# Designing a minibinder against a YopX domain protein

The target, a YopX protein domain-containing protein (possibly just one domain of it): MSEMYGWIITKDVLFEKGDHREWETDETGTMGGHNTTFTKEDILKGVTFQMYDDDMNLYYEGKIIGDYDGFEPLDDFGMPNAGCTSIWYDGKRL

The starting minibinder, 85 residues long: QVSVMTDEEDVWLRLPLPRPAPGEDDPAEDVEVEVPGDPPRVIRVRRFSDGRVEAELGGEVRVRVNRNPAATIAFVRFPREAFAQ

Modelled complex:
Amino acid sequence: MSEMYGWIITKDVLFEKGDHREWETDETGTMGGHNTTFTKEDILKGVTFQMYDDDMNLYYEGKIIGDYDGFEPLDDFGMPNAGCTSIWYDGKRL
Amino acid sequence: QVSVMTDEEDVWLRLPLPRPAPGEDDPAEDVEVEVPGDPPRVIRVRRFSDGRVEAELGGEVRVRVNRNPAATIAFVRFPREAFAQ
């Protein structure tokens, strides 16, 4: 169980490529976390992750710090918001 | 469940969403989401069939379009001063 963590979406890959519907919002800059006073600056120095869908389309890149198990950006955001199914650290699927 | 994340200028909220709207131009029944505080703040959340989400805090309205129209949550950003009141 994670006690304190923070993450930020640093790149919305579909939006950056223009591979999005007209109404969709650029998700870059979205922040999430739990029991934390981490600043945006702190989180930006964190560990990089990528989130993909089932077809290995890259949706998001972001950063995370704190006492995390690694699934938090996927569980908090990628899956319920966009249907991402995997999160990757250092080129390895978690 | 509601979570709160704060940076220097903004407050990010992870808000539960109401059911998807029944018609193209009709919003779903809104949901009032209580955010912890003293006093607690109430945010009214509406979802439209096209994926738009409106979140209202006081008189301020924020609009977001989720990538998944059937999403069960939304992350919504408000300026810190809107939340300090």
């Amino acid at each position: 169980m994670s006690e304190m963590y923070g993450w930020i979406i640093t790149k919305d890959v579909l939006f950056e490529k223009g591979d999005h519907r007209e109404w969709e919002t650029d998700e870059t800059g979205t922040m999430g976390g739990h029991n934390t006073t981490f600043t945006k600056e702190d989180i930006l120095k964190g560990v990089t992750f990528q989130m993909y869908d089932d077809d290995m389309n890259l949706y998001y890149e972001g950063k995370i710090i704190g006492d995390y198990d690694g699934f938090e950006p996927l569980d908090d955001f990628g899956m319920p918001n966009a249907g991402c199914t995997s999160i990757w650290y250092d080129g390895k699927r978690l | 469940q509601v979570s709160v994340m704060t940076d220097e200028e903004d407050v990010w909220l992870r808000l539960p969403l109401p059911r998807p709207a029944p018609g193209e131009d009709d919003p779903a029944e809104d949901v009032e989401v209580e955010v912890p505080g003293d006093p607690p703040r109430v945010i009214r959340v509406r979802r439209f069939s096209d994926g738009r989400v409106e979140a209202e805090l006081g008189g301020e309205v924020r609009v977001r379009v989720n990538r998944n129209p059937a999403a069960t949550i939304a992350f919504v950003r408000f300026p810190r001063e809107a939340f300090a009141q």

The site includes a target loop carrying Trp23, Glu24 and Glu27, a strand around Met31, and a helical stretch from Asp76 to Ala82. All structures and binding outcomes here are computed rather than measured. Each candidate edits the baseline, the best binder so far, and is compared with it.

## The binder strands and the loop at 65–71

Q: Does the first candidate, with glutamine in place of Arg64, arginine in place of Val65 and tyrosine in place of Phe75, leave binding unchanged?

A: No, predicted binding falls sharply. In the baseline, binder Arg64 forms a salt bridge with target Glu27, Val65 rests against target Trp23 and Glu24, and Phe75 lies among target Trp7, Thr30, Met31, Asp76 and Phe77. The candidate has no reliable pose, so its contacts cannot show which edit matters.

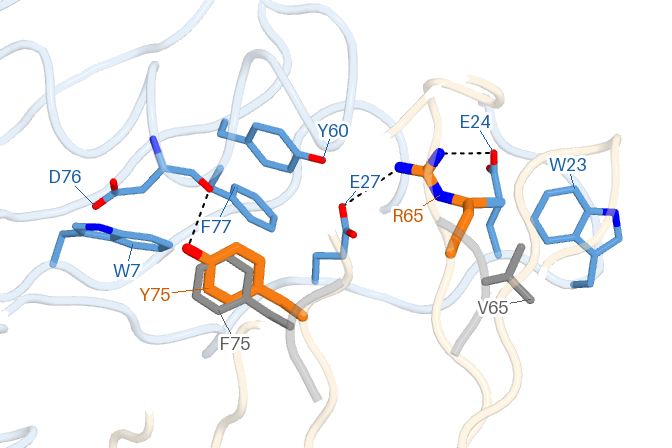
Tyrosine in place of Phe75 and arginine in place of Val65 near target Trp7, Trp23, Glu24 and Phe77, with old side chains gray, new ones orange and target residues blue. Each close-up shows one of several predicted models, with close polar atoms joined by dashes; the discussion ignores those that don't recur across predictions.

Q: How would glutamine in place of Ser3, glycine in place of Asp7 and lysine in place of Arg14 change the interaction?

A: It is predicted to weaken greatly, with no dependable placement. Binder Ser3 only grazes target Gly33, but Asp7 touches target Met31, and Arg14, on strand 2, hydrogen-bonds to the backbone of target Asp76. Lysine keeps the charge but has less reach, which may contribute.

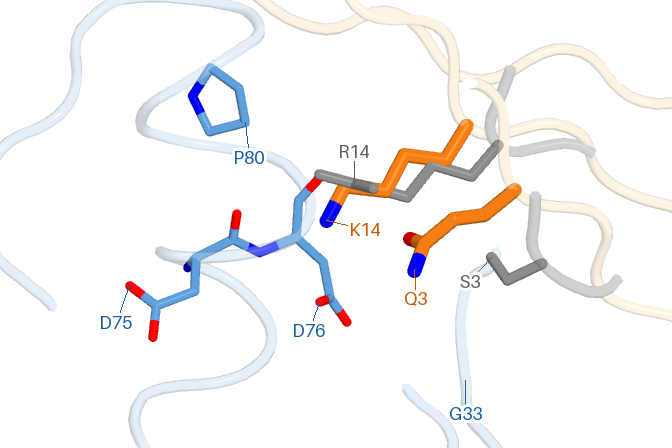
Lysine in place of Arg14 and glutamine in place of Ser3, overlaid on the earlier pose, with target Gly33, Asp75 and Asp76.

Q: Would isoleucine in place of Val65 and methionine in place of Ala71 tighten or loosen the grip?

A: Loosen it considerably, the prediction says. Both are binder loop residues, Val65 meeting target Trp23 and Glu24, and Ala71 meeting target Asn81. The larger side chains might crowd the interface, but no trustworthy pose emerges to confirm that.

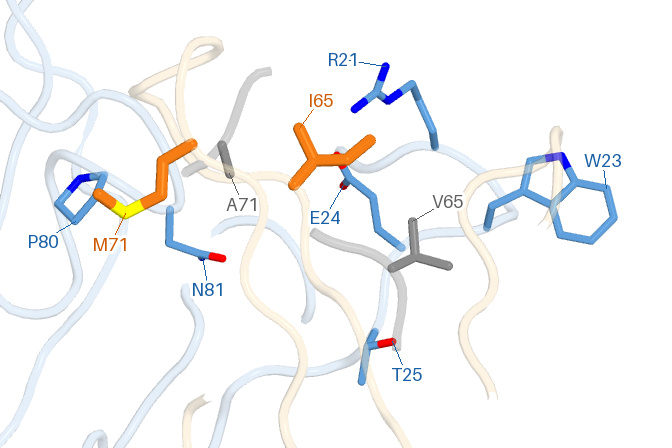
Isoleucine in place of Val65 and methionine in place of Ala71, overlaid on the earlier pose, near target Trp23, Glu24 and Asn81.

Q: Do arginine in place of Val63, proline in place of Asn66 and tyrosine in place of Phe75 leave binding unchanged?

A: No, predicted binding rises a great deal, and this becomes the baseline. Binder Tyr75, on strand 7, keeps the phenylalanine's partners, Arg63 has no lasting contact, and Pro66 just brushes target Asn81. Nearby, binder Val65 gains a backbone hydrogen bond with target Thr25, and Ile73 gains one with target Asn81. Proline may steady the loop for this, though no edit is isolated. Tyr75 also appeared in the first candidate, so it does not guarantee a gain.

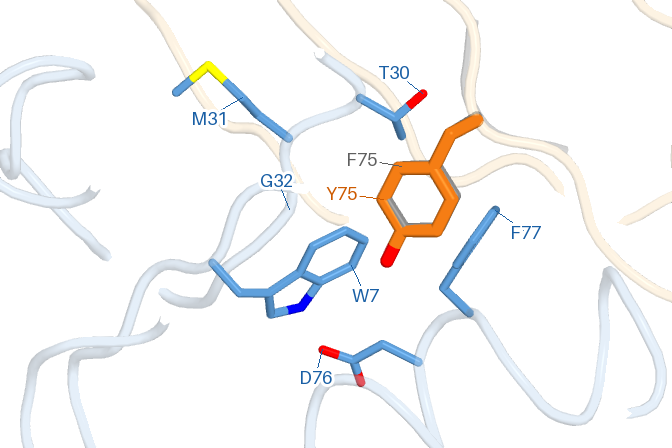
Tyrosine in place of Phe75 among target Trp7, Thr30, Met31, Asp76 and Phe77.

Q: How would leucine in place of each of Met5, Asp50 and Arg67, plus methionine in place of Arg64, change the interaction?

A: The model expects it to weaken severely and finds no convincing pose. In the baseline, binder Arg67 forms salt bridges with target Asp12 and Glu24, and Arg64 with target Glu27. Hydrocarbon or thioether side chains cannot pair with these acids, a plausible cost. Binder Met5's packing around target Met31 may also suffer, whereas Asp50 hardly reaches the target.

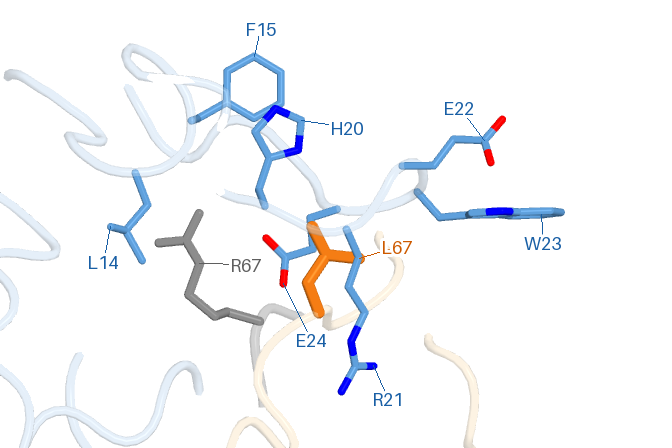
Leucine in place of Arg67, overlaid on the earlier pose, near target Leu14, Phe15 and Glu24.

## Around the target's Trp23 loop and Thr30 strand

Q: Would asparagine in place of both Trp12 and Gly58, glutamine in place of Arg64 and arginine in place of Val65 tighten or loosen the grip?

A: Tighten it, as modelled, and all four edits carry forward. Binder Arg65 lies along target Arg21, Trp23 and Glu24 and hydrogen-bonds to the backbone of target Glu22, despite the like charge of Arg21. Binder Phe48, Glu54 and Arg63 now gather on target Trp23, whose broad ring suits aromatic and long side chains. Binder Asn12 trades the tryptophan's packing for a hydrogen bond to the backbone of target Met31, Gln64 gives up the salt bridge, and Asn58 makes no steady contact. The first candidate also had Gln64 and Arg65, so their effect seems to depend on the surrounding sequence.

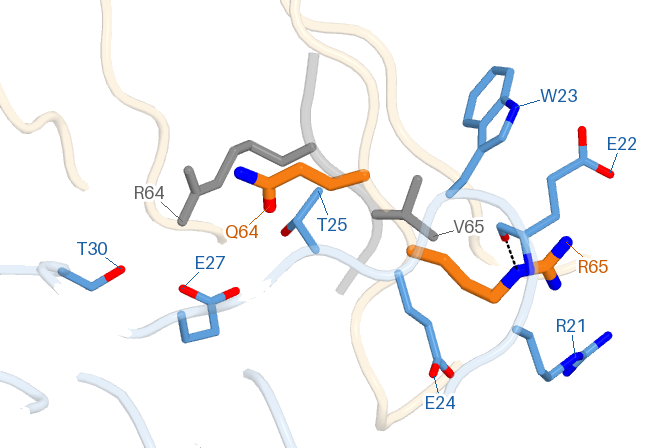
Arginine in place of Val65 and glutamine in place of Arg64 beside target Arg21, Glu22, Trp23, Glu24 and Glu27.

Q: Do alanine in place of both Ser3 and Asp26, and glutamate in place of Pro18, leave binding unchanged?

A: No, computed binding drops steeply. None of these binder positions holds a steady target contact before or after. Binder Glu54 leaves target Trp23 and Arg65 loses its bond to target Glu22, but the contacts do not explain how these edits cause that.

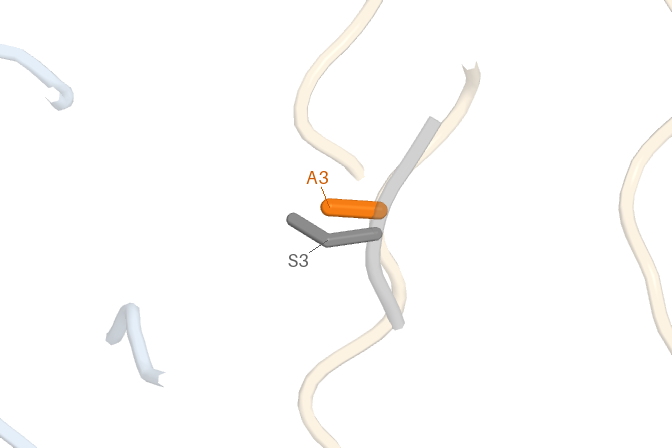
Alanine in place of Ser3, with no target residue close enough to draw.

Q: How would valine in place of Tyr75 and tyrosine in place of Arg77, both on strand 7, change the interaction?

A: It would be much weaker in the prediction, with no settled pose. Binder Tyr75 covers a patch including target Trp7, Thr30 and Phe77, which valine is probably too small to fill. Binder Arg77's hydrogen bond to the backbone of target Thr28 is also at stake, so either edit could be responsible.

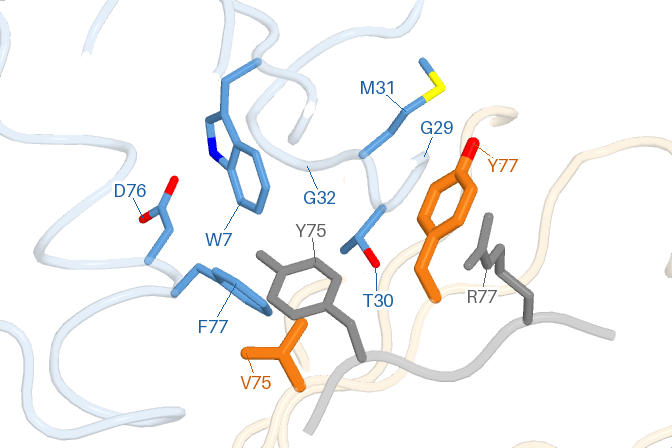
Valine in place of Tyr75 and tyrosine in place of Arg77 near target Trp7, Gly29, Thr30 and Phe77.

Q: Would methionine in place of Phe48, aspartate in place of Arg63 and leucine in place of Asn68 tighten or loosen the grip?

A: Loosen it markedly, by the calculation. Binder Leu68 keeps its backbone bond with target Asn81 and extends its packing to target Gly83. However, binder positions 48 and 63 both lose target Trp23, as do Arg52 and Glu54. Uncovering that ring probably outweighs the added packing.

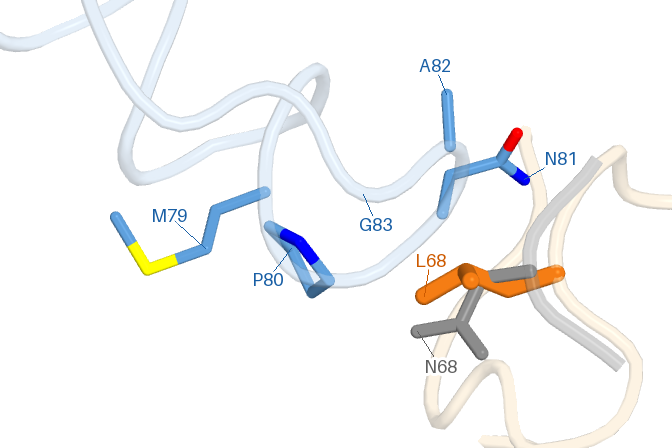
Leucine in place of Asn68 beside target Asn81, Ala82 and Gly83.

Q: Do alanine in place of Arg52, aspartate in place of Glu54 and phenylalanine in place of Arg65 leave binding unchanged?

A: No, predicted binding is far lower. The shortened side chains on binder strand 5 no longer reach target Trp23, and binder Phe48 and Arg63 lose it too. Binder Phe65 still touches the ring but lacks arginine's hydrogen bond to target Glu22. An aromatic residue here apparently cannot make up for the lost cluster.

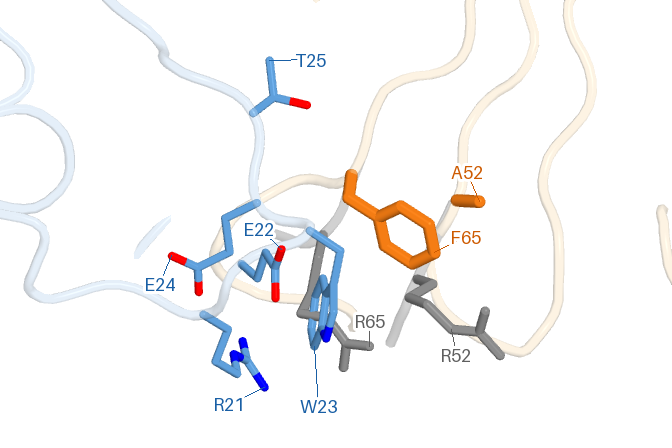
Phenylalanine in place of Arg65 and alanine in place of Arg52 near target Glu22, Trp23 and Thr25.

## The binder's loops and the target's Asn81 stretch

Q: How would alanine in place of Arg65, tyrosine in place of Asn68 and valine in place of Thr72 change the interaction?

A: A large weakening is predicted. Binder Tyr68 spreads over target Asn81 to Gly83, but Val72 loses the threonine's backbone bond with target Pro80. Binder Ala65 cannot reach target Arg21 or Glu22, and Phe48, Glu54 and Arg63 leave target Trp23. Again, extra bulk at 68 does not seem to offset losses elsewhere.

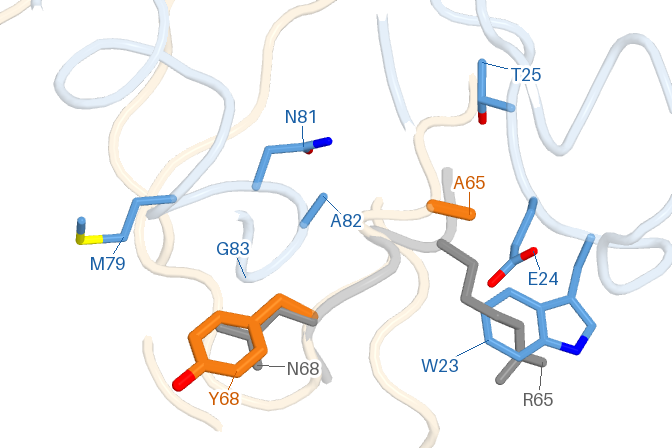
Tyrosine in place of Asn68 and alanine in place of Arg65, with target Trp23, Glu24, Asn81 and Ala82.

Q: Would glutamate in place of Phe48, methionine in place of Glu54, serine in place of Gln64 and lysine in place of Ala71 tighten or loosen the grip?

A: Loosen it greatly, in the model, and the binder adopts a different pose. Binder positions 48 and 54 release target Trp23, Ser64 meets target Met79, and Lys71 leaves target Asn81 for salt bridges with target Asp53, Asp54 and Asp55. Attractive charge pairs evidently need not mean a better interface overall.

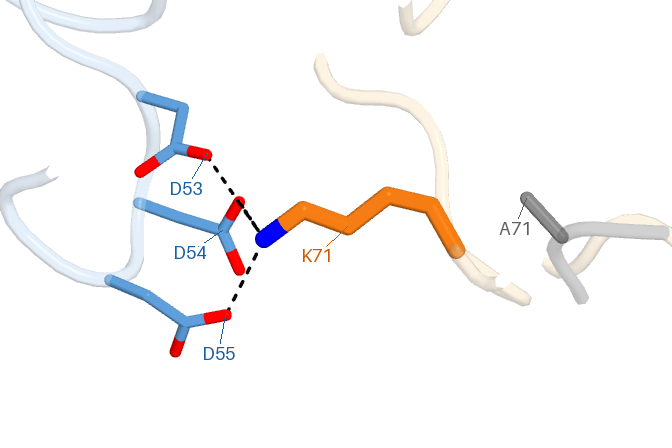
Lysine in place of Ala71 near target Asp53, Asp54 and Asp55, with the old binder overlaid on the new pose.

Q: Do lysine in place of Arg65, aspartate in place of Pro66, leucine in place of Ile73 and alanine in place of Arg77 leave binding unchanged?

A: No, expected binding falls heavily and the pose becomes uncertain. In the baseline, binder Pro66 and Ile73 both rest on target Asn81, while Arg65 and Arg77 bond to the target's backbone. Keeping the charge at 65 and the hydrophobicity at 73 does not rescue the set, and the individual costs are unknown.

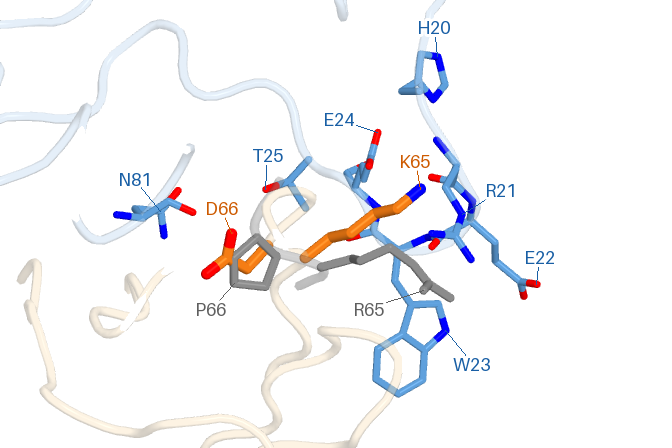
Lysine in place of Arg65 and aspartate in place of Pro66, overlaid on the earlier pose, near target Glu22, Trp23 and Asn81.

Q: How would valine in place of both Arg63 and Arg65, as in the starting binder, change the interaction?

A: It is predicted to weaken. Binder Val65 still meets target Trp23 and Glu24, but its backbone bonding shifts to target Thr25. Binder Val63 loses target Trp23, as do Phe48, Arg52 and Glu54. This suggests that the arginines, singly or together, help hold the cluster around the ring.

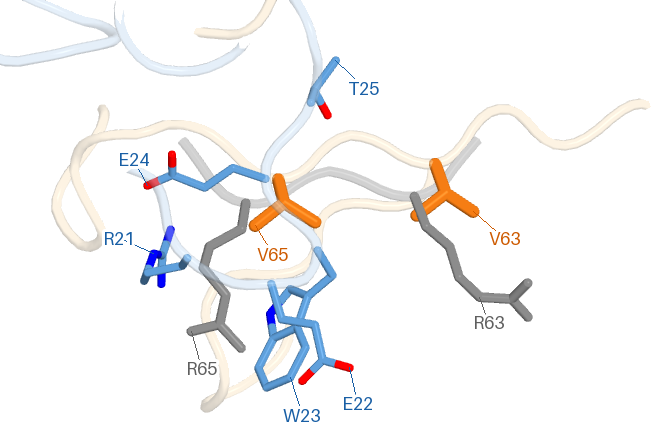
Valine in place of Arg65 and Arg63 beside target Trp23, Glu24 and Thr25.

Q: Would arginine in place of Glu34 and glutamate in place of Asp38 tighten or loosen the grip?

A: Tighten it, according to the prediction, and this is the new baseline. Neither binder loop position contacts the target steadily, before or after. Elsewhere, binder Arg67 gains hydrogen bonds with target Tyr60 and Asn81 while losing one to Asp19, and binder Asn68 bonds to the backbone of target Met79. A less negative binder may suit this acidic target, but the contacts leave the cause open.

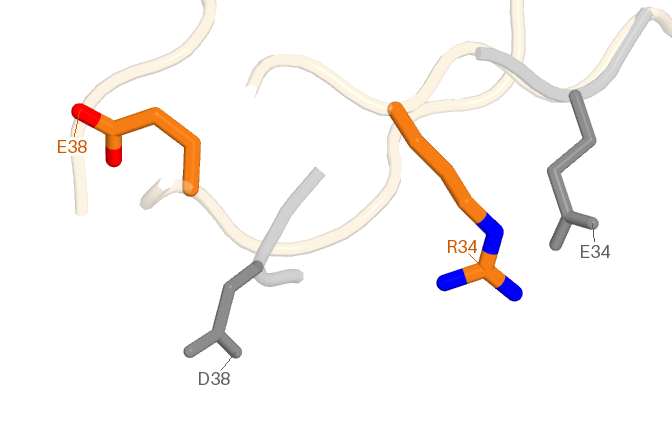
Arginine in place of Glu34 and glutamate in place of Asp38, with the old binder overlaid on the new pose and no target residue close enough to draw.

Q: Do leucine in place of both Pro66 and Arg67, and glutamate in place of Tyr75, leave binding unchanged?

A: No, modelled binding declines drastically, leaving no credible pose. Leucine cannot reproduce binder Arg67's salt bridges with target Asp12 and Glu24, and it lacks Pro66's rigidity. Glutamate would bring a charge to the aromatic patch of target Trp7 and Phe77. Any of these could contribute.

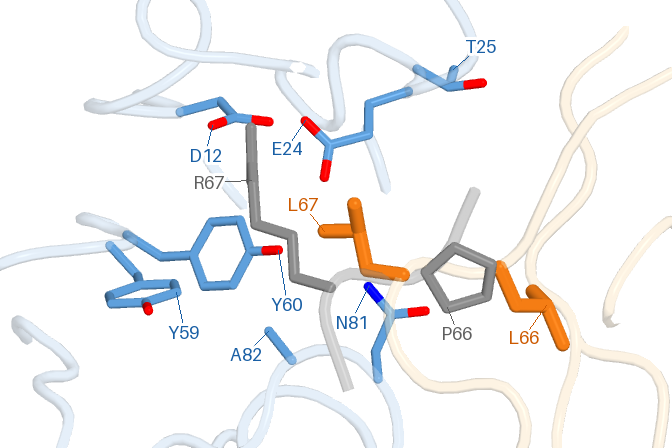
Leucine in place of Arg67 and Pro66 near target Asp12, Glu24, Tyr60 and Asn81.

## What this target wants

The best design is the baseline carrying Arg34 and Glu38, along with the earlier Asn12, Asn58, Arg63, Gln64, Arg65, Pro66 and Tyr75. It has a confidently modelled interface and is predicted to bind far better than the start.

Its sequence: QVSVMTDEEDVNLRLPLPRPAPGEDDPAEDVEVRVPGEPPRVIRVRRFSDGRVEAELNGEVRRQRPRNPAATIAYVRFPREAFAQ

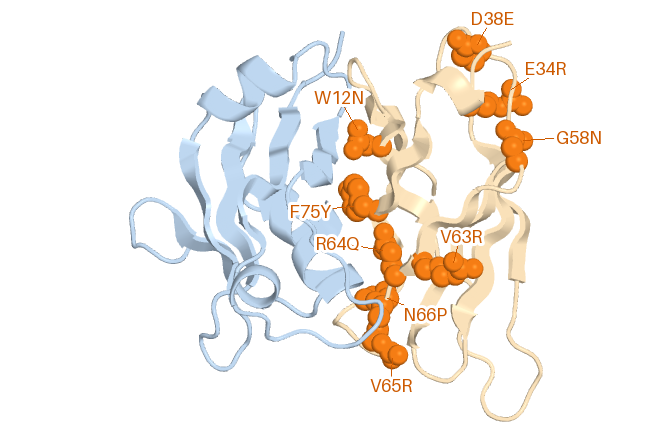
The whole final complex, with the target pale blue, the binder pale orange and side chains that differ from the start as orange spheres.

The predictions favor long binder side chains around target Trp23, supplied by Arg52, Glu54, Arg63 and Arg65. They favor arginine at binder 67, facing target Asp12 and Glu24, and an aromatic ring at 75, against target Trp7 and Phe77. Binder Pro66, Asn68, a small Ala71, Thr72 and Ile73 fit along target Pro80 to Gly83, helped by backbone hydrogen bonds. Binder Met5 packs near target Met31, while Arg14 and Arg77 bond to the target's backbone.

The predictions discourage shortening the side chains around target Trp23, removing the charge at binder 67, and placing small or acidic residues at 75. Because the edits came in groups, these are inferences about combinations, and even positions away from the interface can shift predicted binding in either direction.